# A lysine and its neighbors: fitting a minibinder to a DoxX protein

A lysine near the N terminus of a Corynebacterium DoxX family protein was the most distinctive residue of this binding site, surrounded by side chains from an 80-residue, three-helix minibinder. Nothing here was tested in a lab, and both the structures and the effects of substitutions were computer predictions.

Target sequence: MSSDKARWGLTTLYTVAGFGHFVTPKPFEEIVPTYAPGTARFWNYLSGAGELGTAALLAAPNNKANKYGGLISAALLLAVWPGNFESVRQRLDRPWTEQIGWIARLPLQLPMIHASWKIWKGTTD

Starting binder sequence: FYRRVLELIRLGLRAGRSILDAIDAKQGKEHESPEDRFFDAEIDILIAVTDAALDYLDRNGGSEETEYHLMRIVVALLAP

The two are predicted to dock like this:
């Protein structure tokens, strides 16, 4: 069994999403939950930086970097997961074509959190 | 503009797919964990959705509003 695919899968997702935060911020700003203090732009850029940093840690040829990348990945996913529930709640009266993406994200985050946690616990010096 | 971003997203996802394929070639699939299968599926789905969005724009032409709507769908699936 190997965690290499999960590590590189997370690296891929974080790299693409992280650059997306900076290249096209408007759609990512719409994701920012209403309970978040400050501006959506601030949270968008902070999230993008966090995601790119996590990708760098997971891609690094260093067991400590991968371990902490897993921890940070799990923390990010847990931090945004309540916001994803809020986004679905706010869009329950919207057309189903808008809801499908938001609803699909909820179950997708559990395997991502689980994989991140395994990297954190499974990667030792 | 959003069409180009979608093309970049597709490029990044395909690069990641190639990395995962290289891992499969090196290690074989008999050692795949459930997490490994999840990420295979996740990346394939994102590529398929992004390709479908780009194909839609190619077939029907797109206003900036249409491109943005398709971009929102991809972002909803891509963003953690």
């Amino acid at each position: 069994m190997s965690s290499d695919k999960a590590r590189w899968g997370l690296t891929t997702l974080y790299t693409v999403a992280g650059f997306g935060h900076f290249v096209t911020p408007k759609p990512f700003e719409e994701i920012v939950p209403t309970y978040a203090p400050g501006t959506a732009r601030f949270w968008n850029y902070l999230s993008g930086a966090g995601e790119l940093g996590t990708a760098a840690l997971l891609a690094a040829p260093n067991n400590k970097a991968n371990k902490y990348g897993g921890l940070i990945s799990a923390a990010l996913l847990l931090a945004v997961w309540p916001g994803n529930f809020e986004s679905v709640r706010q869009r329950l009266d919207r057309p189903w074509t808008e809801q499908i993406g938001w609803i699909a994200r909820l179950p997708l985050q559990l395997p991502m959190i689980h994989a991140s946690w395994k990297i954190w616990k499974g990667t030792t010096d | 503009f959003y069409r180009r971003v979608l093309e970049l997203i597709r490029l990044g996802l395909r690069a990641g797919r190639s990395i995962l394929d290289a891992i499969d070639a090196k290690q074989g699939k008999e050692h795949e964990s459930p997490e490994d299968r999840f990420f295979d599926a996740e990346i394939d789905i994102l590529i398929a959705v992004t390709d479908a969005a780009l194909d839609y724009l190619d077939r029907n032409g797109g206003s900036e509003e249409t491109e943005y709507h398709l971009m929102r769908i991809v972002v909803a699936l891509l963003a953690p």

That lysine, target K5, formed salt bridges with binder D24, E32 and D40. Nearby, the binder's first helix lay against target W8 and V16. Its second helix set F38 and F39 on a hydrophobic surface that included target L13, L108 and M112, while its third helix and tail reached target P27, F28, E30 and R105.

Each mutant was compared with its parent, the best design up to that point, beginning with the starting binder. Substitutions always refer to the binder.

## The face around target W8

The mutant L20I/E42Q/A76L left predicted binding unchanged. In the first helix, L20 had touched both target K5 and W8, whereas isoleucine reached only W8. In the second, Q42 merely grazed the target where glutamate had rested against L13 and L108. Near the end of the third, L76 exchanged alanine's contact with target G101 for W102 and R105, keeping the backbone hydrogen bond to R105. Gains and losses may have cancelled, and the starting design remained the parent.

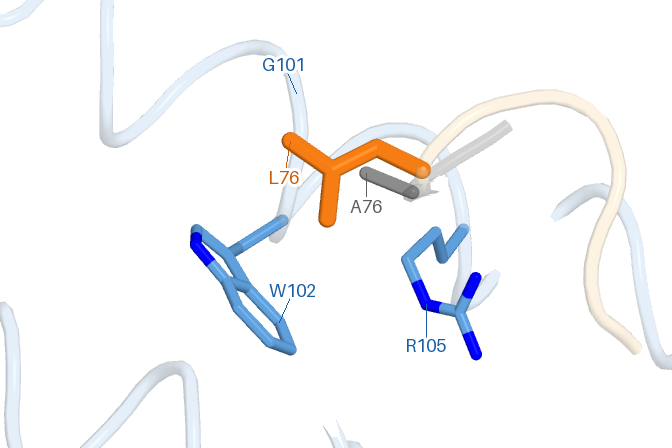
A76L beside target G101, W102 and R105, with the old side chain in gray, the new one in orange and target residues in blue. Each close-up shows one of several predicted models, with close polar atoms joined by dashes; only those that persist from model to model count as bonds in the text.

I19R/Q27R also ranked level with the parent. Arginine at 19 lay against target W8 as isoleucine had, something its long aliphatic stem allows. At the end of the same helix, R27 gave up glutamine's hydrogen bond to target D4 and brought a positive charge close to K5. Binder D36 also lost its hydrogen bond to the backbone of target A6. These looked like costs, but they did not show in the ranking.

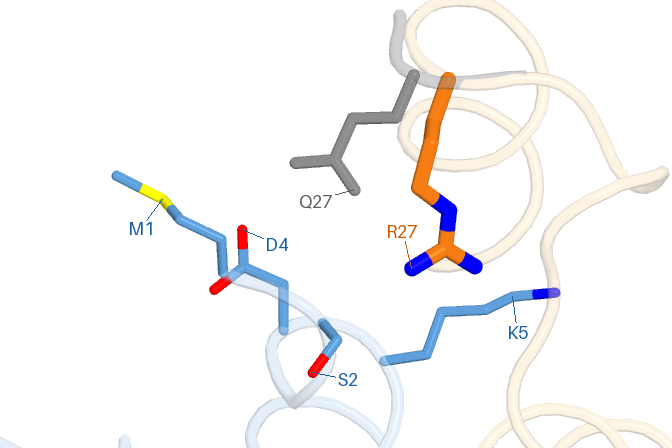
Q27R with target M1, S2, D4 and K5.

On its own, I19R made no appreciable difference to predicted binding. Contact with target W8 survived the swap from a branched hydrocarbon to a long, charged side chain. The tryptophan seemed to accept either neighbor, and the parent was kept.

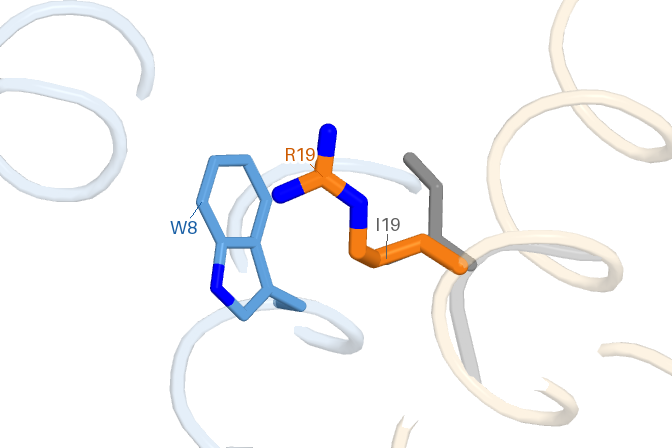
I19R next to target W8.

## Salt bridges and the second helix

Predicted binding was unchanged for L46V/R72K. In the second helix, L46 had only brushed target L13, and the shorter valine made no lasting contact. In the third, K72 preserved the salt bridge to target E30, although it lost arginine's close packing there and no longer sat near the like charge of target R91. Either basic residue could evidently pair with E30.

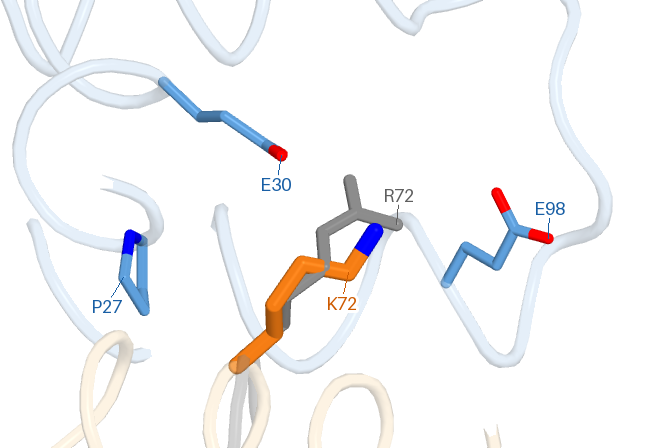
R72K with target P27, E30 and E98.

E32G/D36S ranked about the same as the parent. Glycine removed the salt bridge from the loop between the first two helices to target K5. Serine at 36, in the second helix, still touched K5 but lacked the hydrogen bond to the backbone of A6. With binder D24 and D40 still serving the lysine, the bridge from 32 may have been redundant.

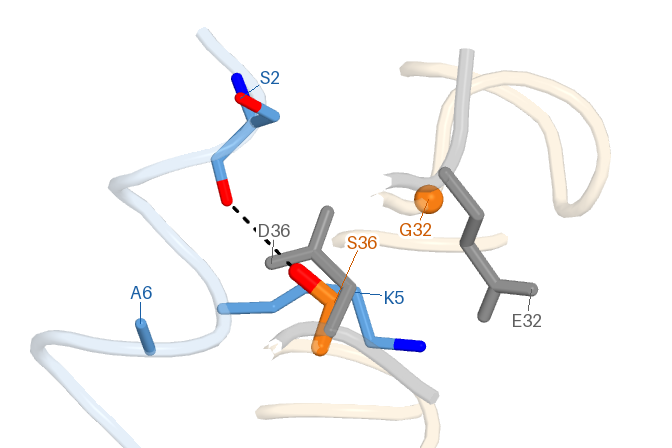
E32G/D36S near target S2, K5 and A6.

S33D/E42F was predicted to bind about as well as the starting design, which stayed the parent. The loop residue S33 had hardly reached target S2, while aspartate formed a salt bridge with target K118. F42 lay against L13 and L108, the same leucines that glutamate had touched. An added ion pair and an aromatic ring on a greasy patch both seemed chemically sensible, yet together they brought no clear gain.

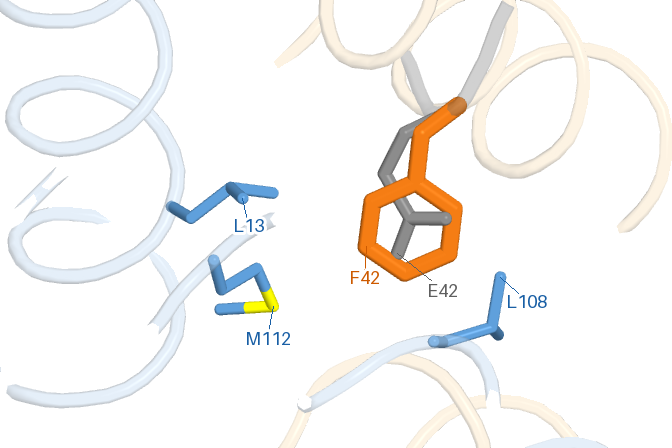
E42F with target L13, L108 and M112.

Y2D/I19R/E35V was predicted to strengthen binding and became the new parent. Y2, at the start of the first helix, had skimmed target T24 and K26, and aspartate had no stable contact. R19 again rested on W8. In the second helix, E35 had made a hydrogen bond to target H114 and a salt bridge to K118; valine gave up both and kept only the contact with A115.

Since I19R alone had been neutral, the gain probably involved position 2, position 35 or the combination. A small hydrophobic residue may suit the surface at A115, and an aspartate near a helix's N terminus can stabilize it, but neither substitution was tested separately.

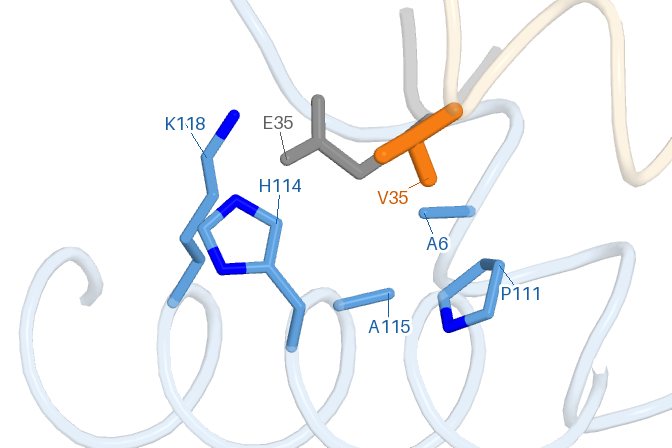
E35V with target A6, P111, H114, A115 and K118.

## The binder's N terminus and the surfaces at target E30 and L13

F1Y/R19I did not shift predicted binding from that of the new parent. F1 had lain against target T24 and P27 in the parent's model, whereas tyrosine made no persistent contact. The restored isoleucine at 19 touched W8, and binder Q27 picked up a contact with target M1. This again suggested that arginine at 19 offered little of its own, though it stayed in the parent.

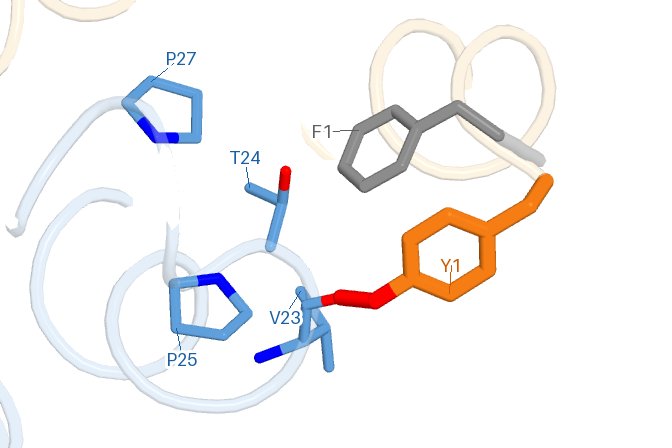
F1Y near target V23, T24, P25 and P27.

R72P ranked alongside the parent. Proline erased the salt bridge to target E30, and neighboring binder Y68 lost both its hydrogen bond to E30 and its contact with P27. Proline tends to distort a helix, which may explain the wider rearrangement: binder M71 now met target P27, A79 left F28, and the backbone of P80 gained a hydrogen bond to target N84. The pairing with E30 appeared dispensable, at least with these other contacts available, but the proline was not kept.

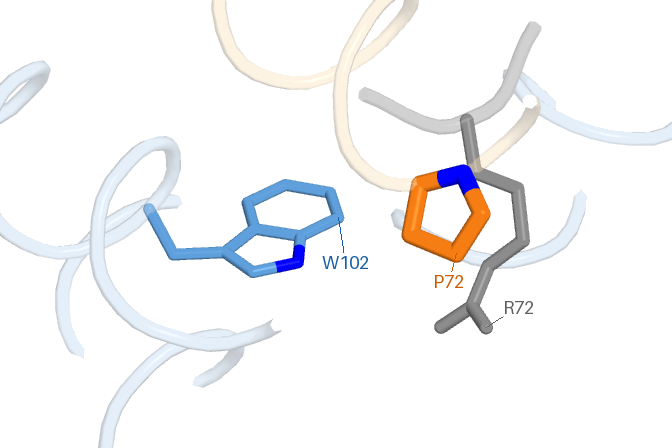
R72P with target W102, showing the old binder laid onto the new pose.

Predicted binding improved with E32D/E42K, and both substitutions were carried forward. The shorter aspartate at 32 retained the salt bridge to target K5 and also nestled against that side chain. Lysine at 42 touched target L13 just as glutamate had, despite the reversed charge. A snugger fit around K5 was one plausible cause. The charge reversal could also have mattered, for instance within the acid-rich second helix, and this mutant could not separate the two.

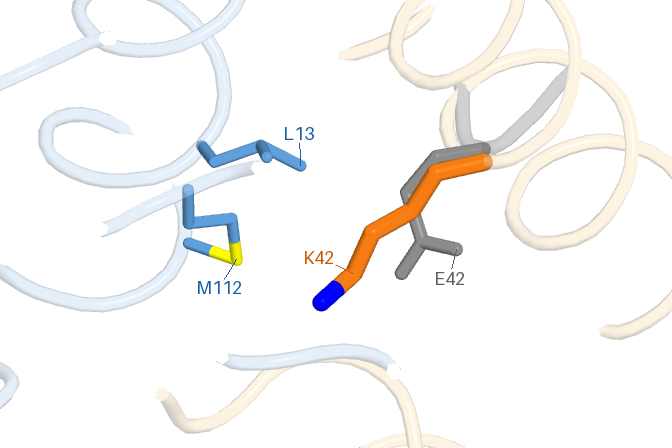
E42K beside target L13 and M112.

F1G ranked far higher than its parent and took its place. In this background F1 had no steady contact with the target, and neither did glycine. The only contact gained was distant in sequence, where binder R72 settled against target E30. The contacts did not explain so large an effect. Removing a bulky ring with no stable partner may have helped the binder sit more consistently, which would fit the lack of benefit from the similarly bulky tyrosine.

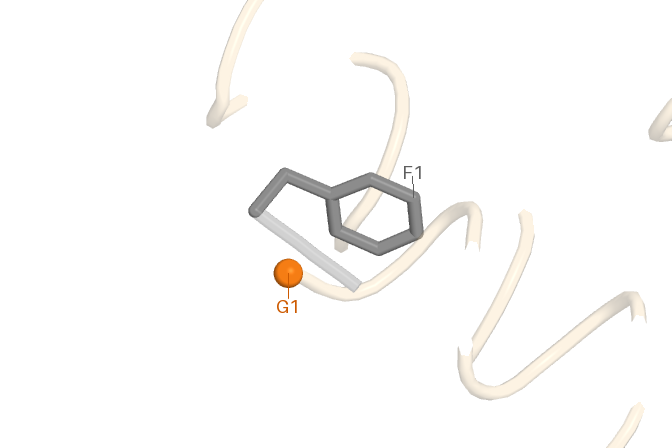
F1G, with no target residue close enough to be drawn.

## The acids around target K5 and the third helix

With R19L/D40E, predicted binding stayed where it was. Leucine became another side chain able to lie against target W8 from position 19. In the second helix, the longer E40 kept the salt bridge to K5 and added packing against it, while binder R17 no longer sat close to that lysine. Closer contact with K5 was thus no guarantee of a higher rank, and the F1G design remained the parent.

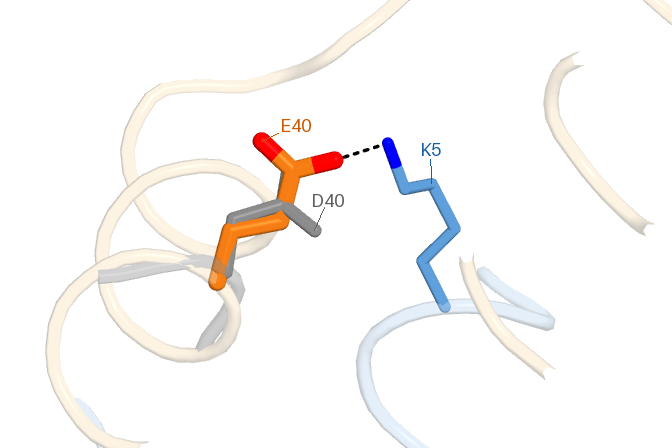
D40E next to target K5.

Y68E/L78M was predicted to bind neither better nor worse. In the third helix, Y68 had rested on target K26 and P27 and made a hydrogen bond to E30. Glutamate replaced all of that with a salt bridge to K26, perhaps an even trade. Farther along, M78 covered target V16 and A17 as leucine had.

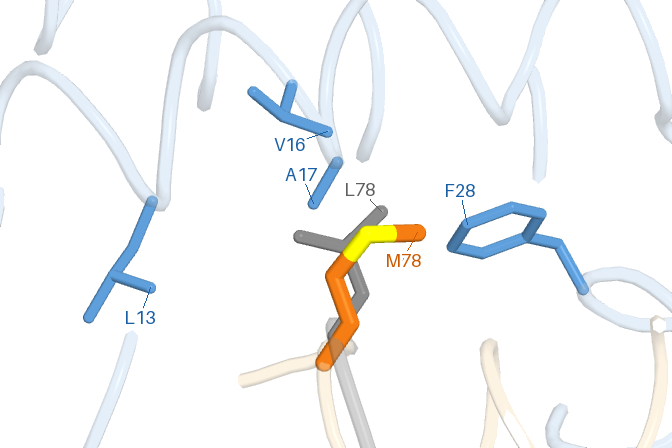
L78M with target L13, V16, A17 and F28.

D36E had no clear effect on predicted binding. In this parent, D36 made a hydrogen bond to target S3 and touched K5. Glutamate preserved both and lay more closely against S3, while binder V35 gained a contact with target H114. This edge of the site seemed to have room for either acid.

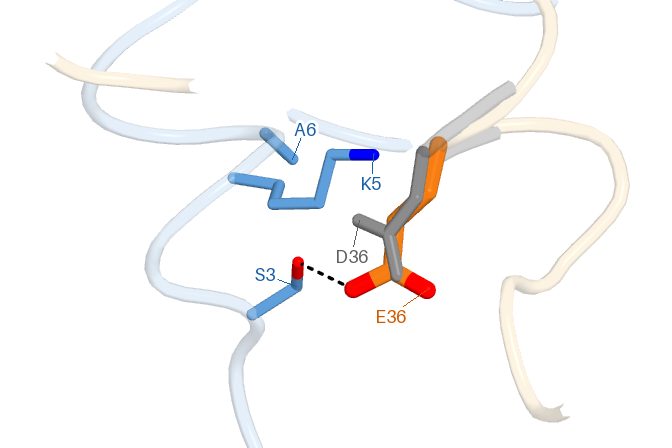
D36E with target S3, K5 and A6.

Taken alone, L78M ranked with the parent. The flexible methionine kept the contacts with target V16 and A17 and this time extended to F28. Both side chains suited this nonpolar patch, and the extra reach earned no predicted advantage.

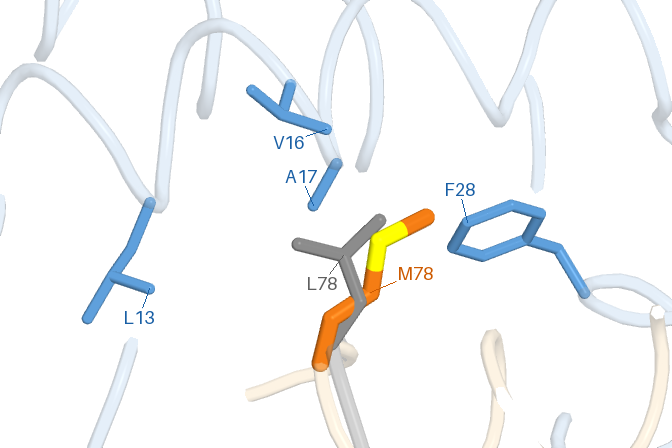
L78M beside target L13, V16, A17 and F28.

## The hydrophobic surface from target T12 to F28

D40S/V75I left predicted binding essentially unchanged. Serine abandoned the salt bridge to target K5, but binder R17 and K29 also ceased to crowd that lysine with like charges, which may have offset the loss. In the third helix, I75 sat on target P27 and F28 just as valine had, a conservative exchange on a hydrophobic surface. The parent was retained.

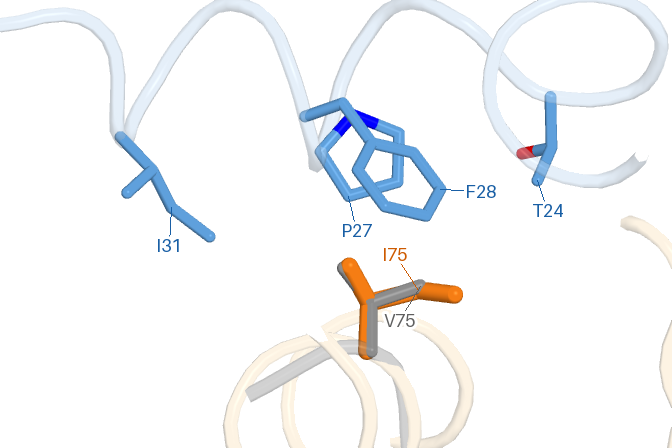
V75I with target T24, P27, F28 and I31.

L13S/I43V likewise ranked about even with the parent. Binder L13, in the first helix, had pressed against target V16, and serine only grazed T12 and V16. In the second helix, shortening I43 to valine loosened its contact with target T12. Thinning both contacts carried no clear predicted cost, suggesting that they were secondary, and neither substitution was kept.

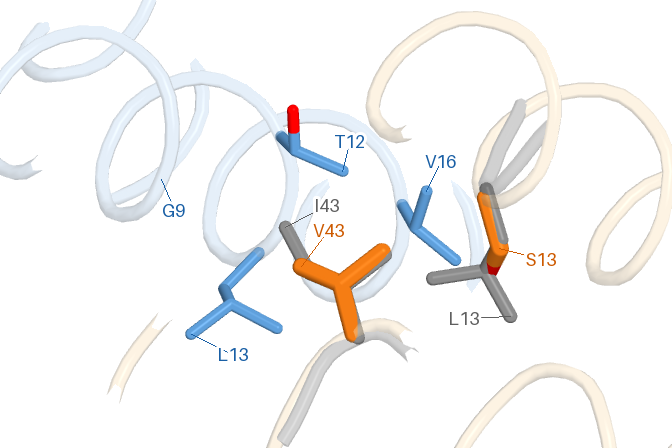
L13S/I43V with target G9, T12, L13 and V16.

## The whole interface

The best design was the F1G mutant, which carried F1G/Y2D/I19R/E32D/E35V/E42K relative to the start. It was predicted to bind far better than the starting binder, and its interface was modelled with confidence.

Final binder sequence: GDRRVLELIRLGLRAGRSRLDAIDAKQGKEHDSPVDRFFDAKIDILIAVTDAALDYLDRNGGSEETEYHLMRIVVALLAP

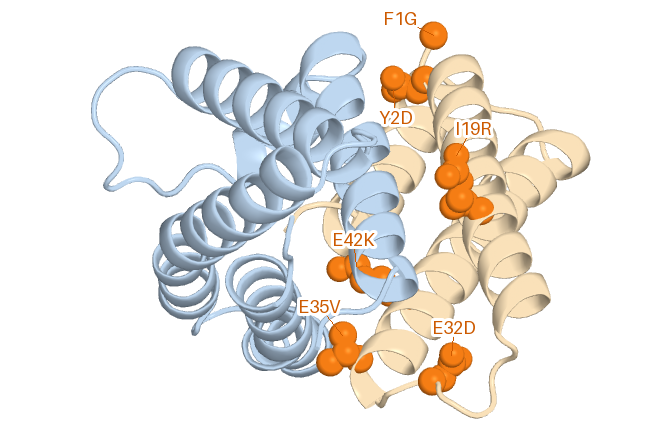
The final complex, with the target in pale blue, the binder in pale orange and side chains that differ from the start as orange spheres.

## What the site asked of a binder

The predictions favored a broad hydrophobic contact with acids at one end. Binder F39 lay across target A6, G9, L10, L13, M112 and A115, and F38 covered L108, P111 and M112. Neither was substituted, so the case for large aromatic residues there rested on the structures alone. Aliphatic side chains at binder 20 and 23 met target W8, and those at 75 and 78 met P27/F28 and V16/A17, respectively. Similar hydrophobic residues were tolerated at 20, 75 and 78, and position 19 accepted isoleucine, leucine or arginine. The binder's tail held target R105 through backbone hydrogen bonds.

Around target K5, the best-ranked design placed aspartates at 24, 32, 36 and 40, although the bridge from either 32 or 40 could be spared. It also had aspartate at 2, valine at 35 and lysine at 42, each of which arrived with other substitutions and could not be credited alone.

No mutant was predicted to bind clearly worse, so the evidence on what to avoid was limited. The clearest case was a bulky aromatic residue at position 1, where glycine was strongly favored over phenylalanine. Beyond that, the predictions gave little reason to add bulk or salt bridges simply to make more contact.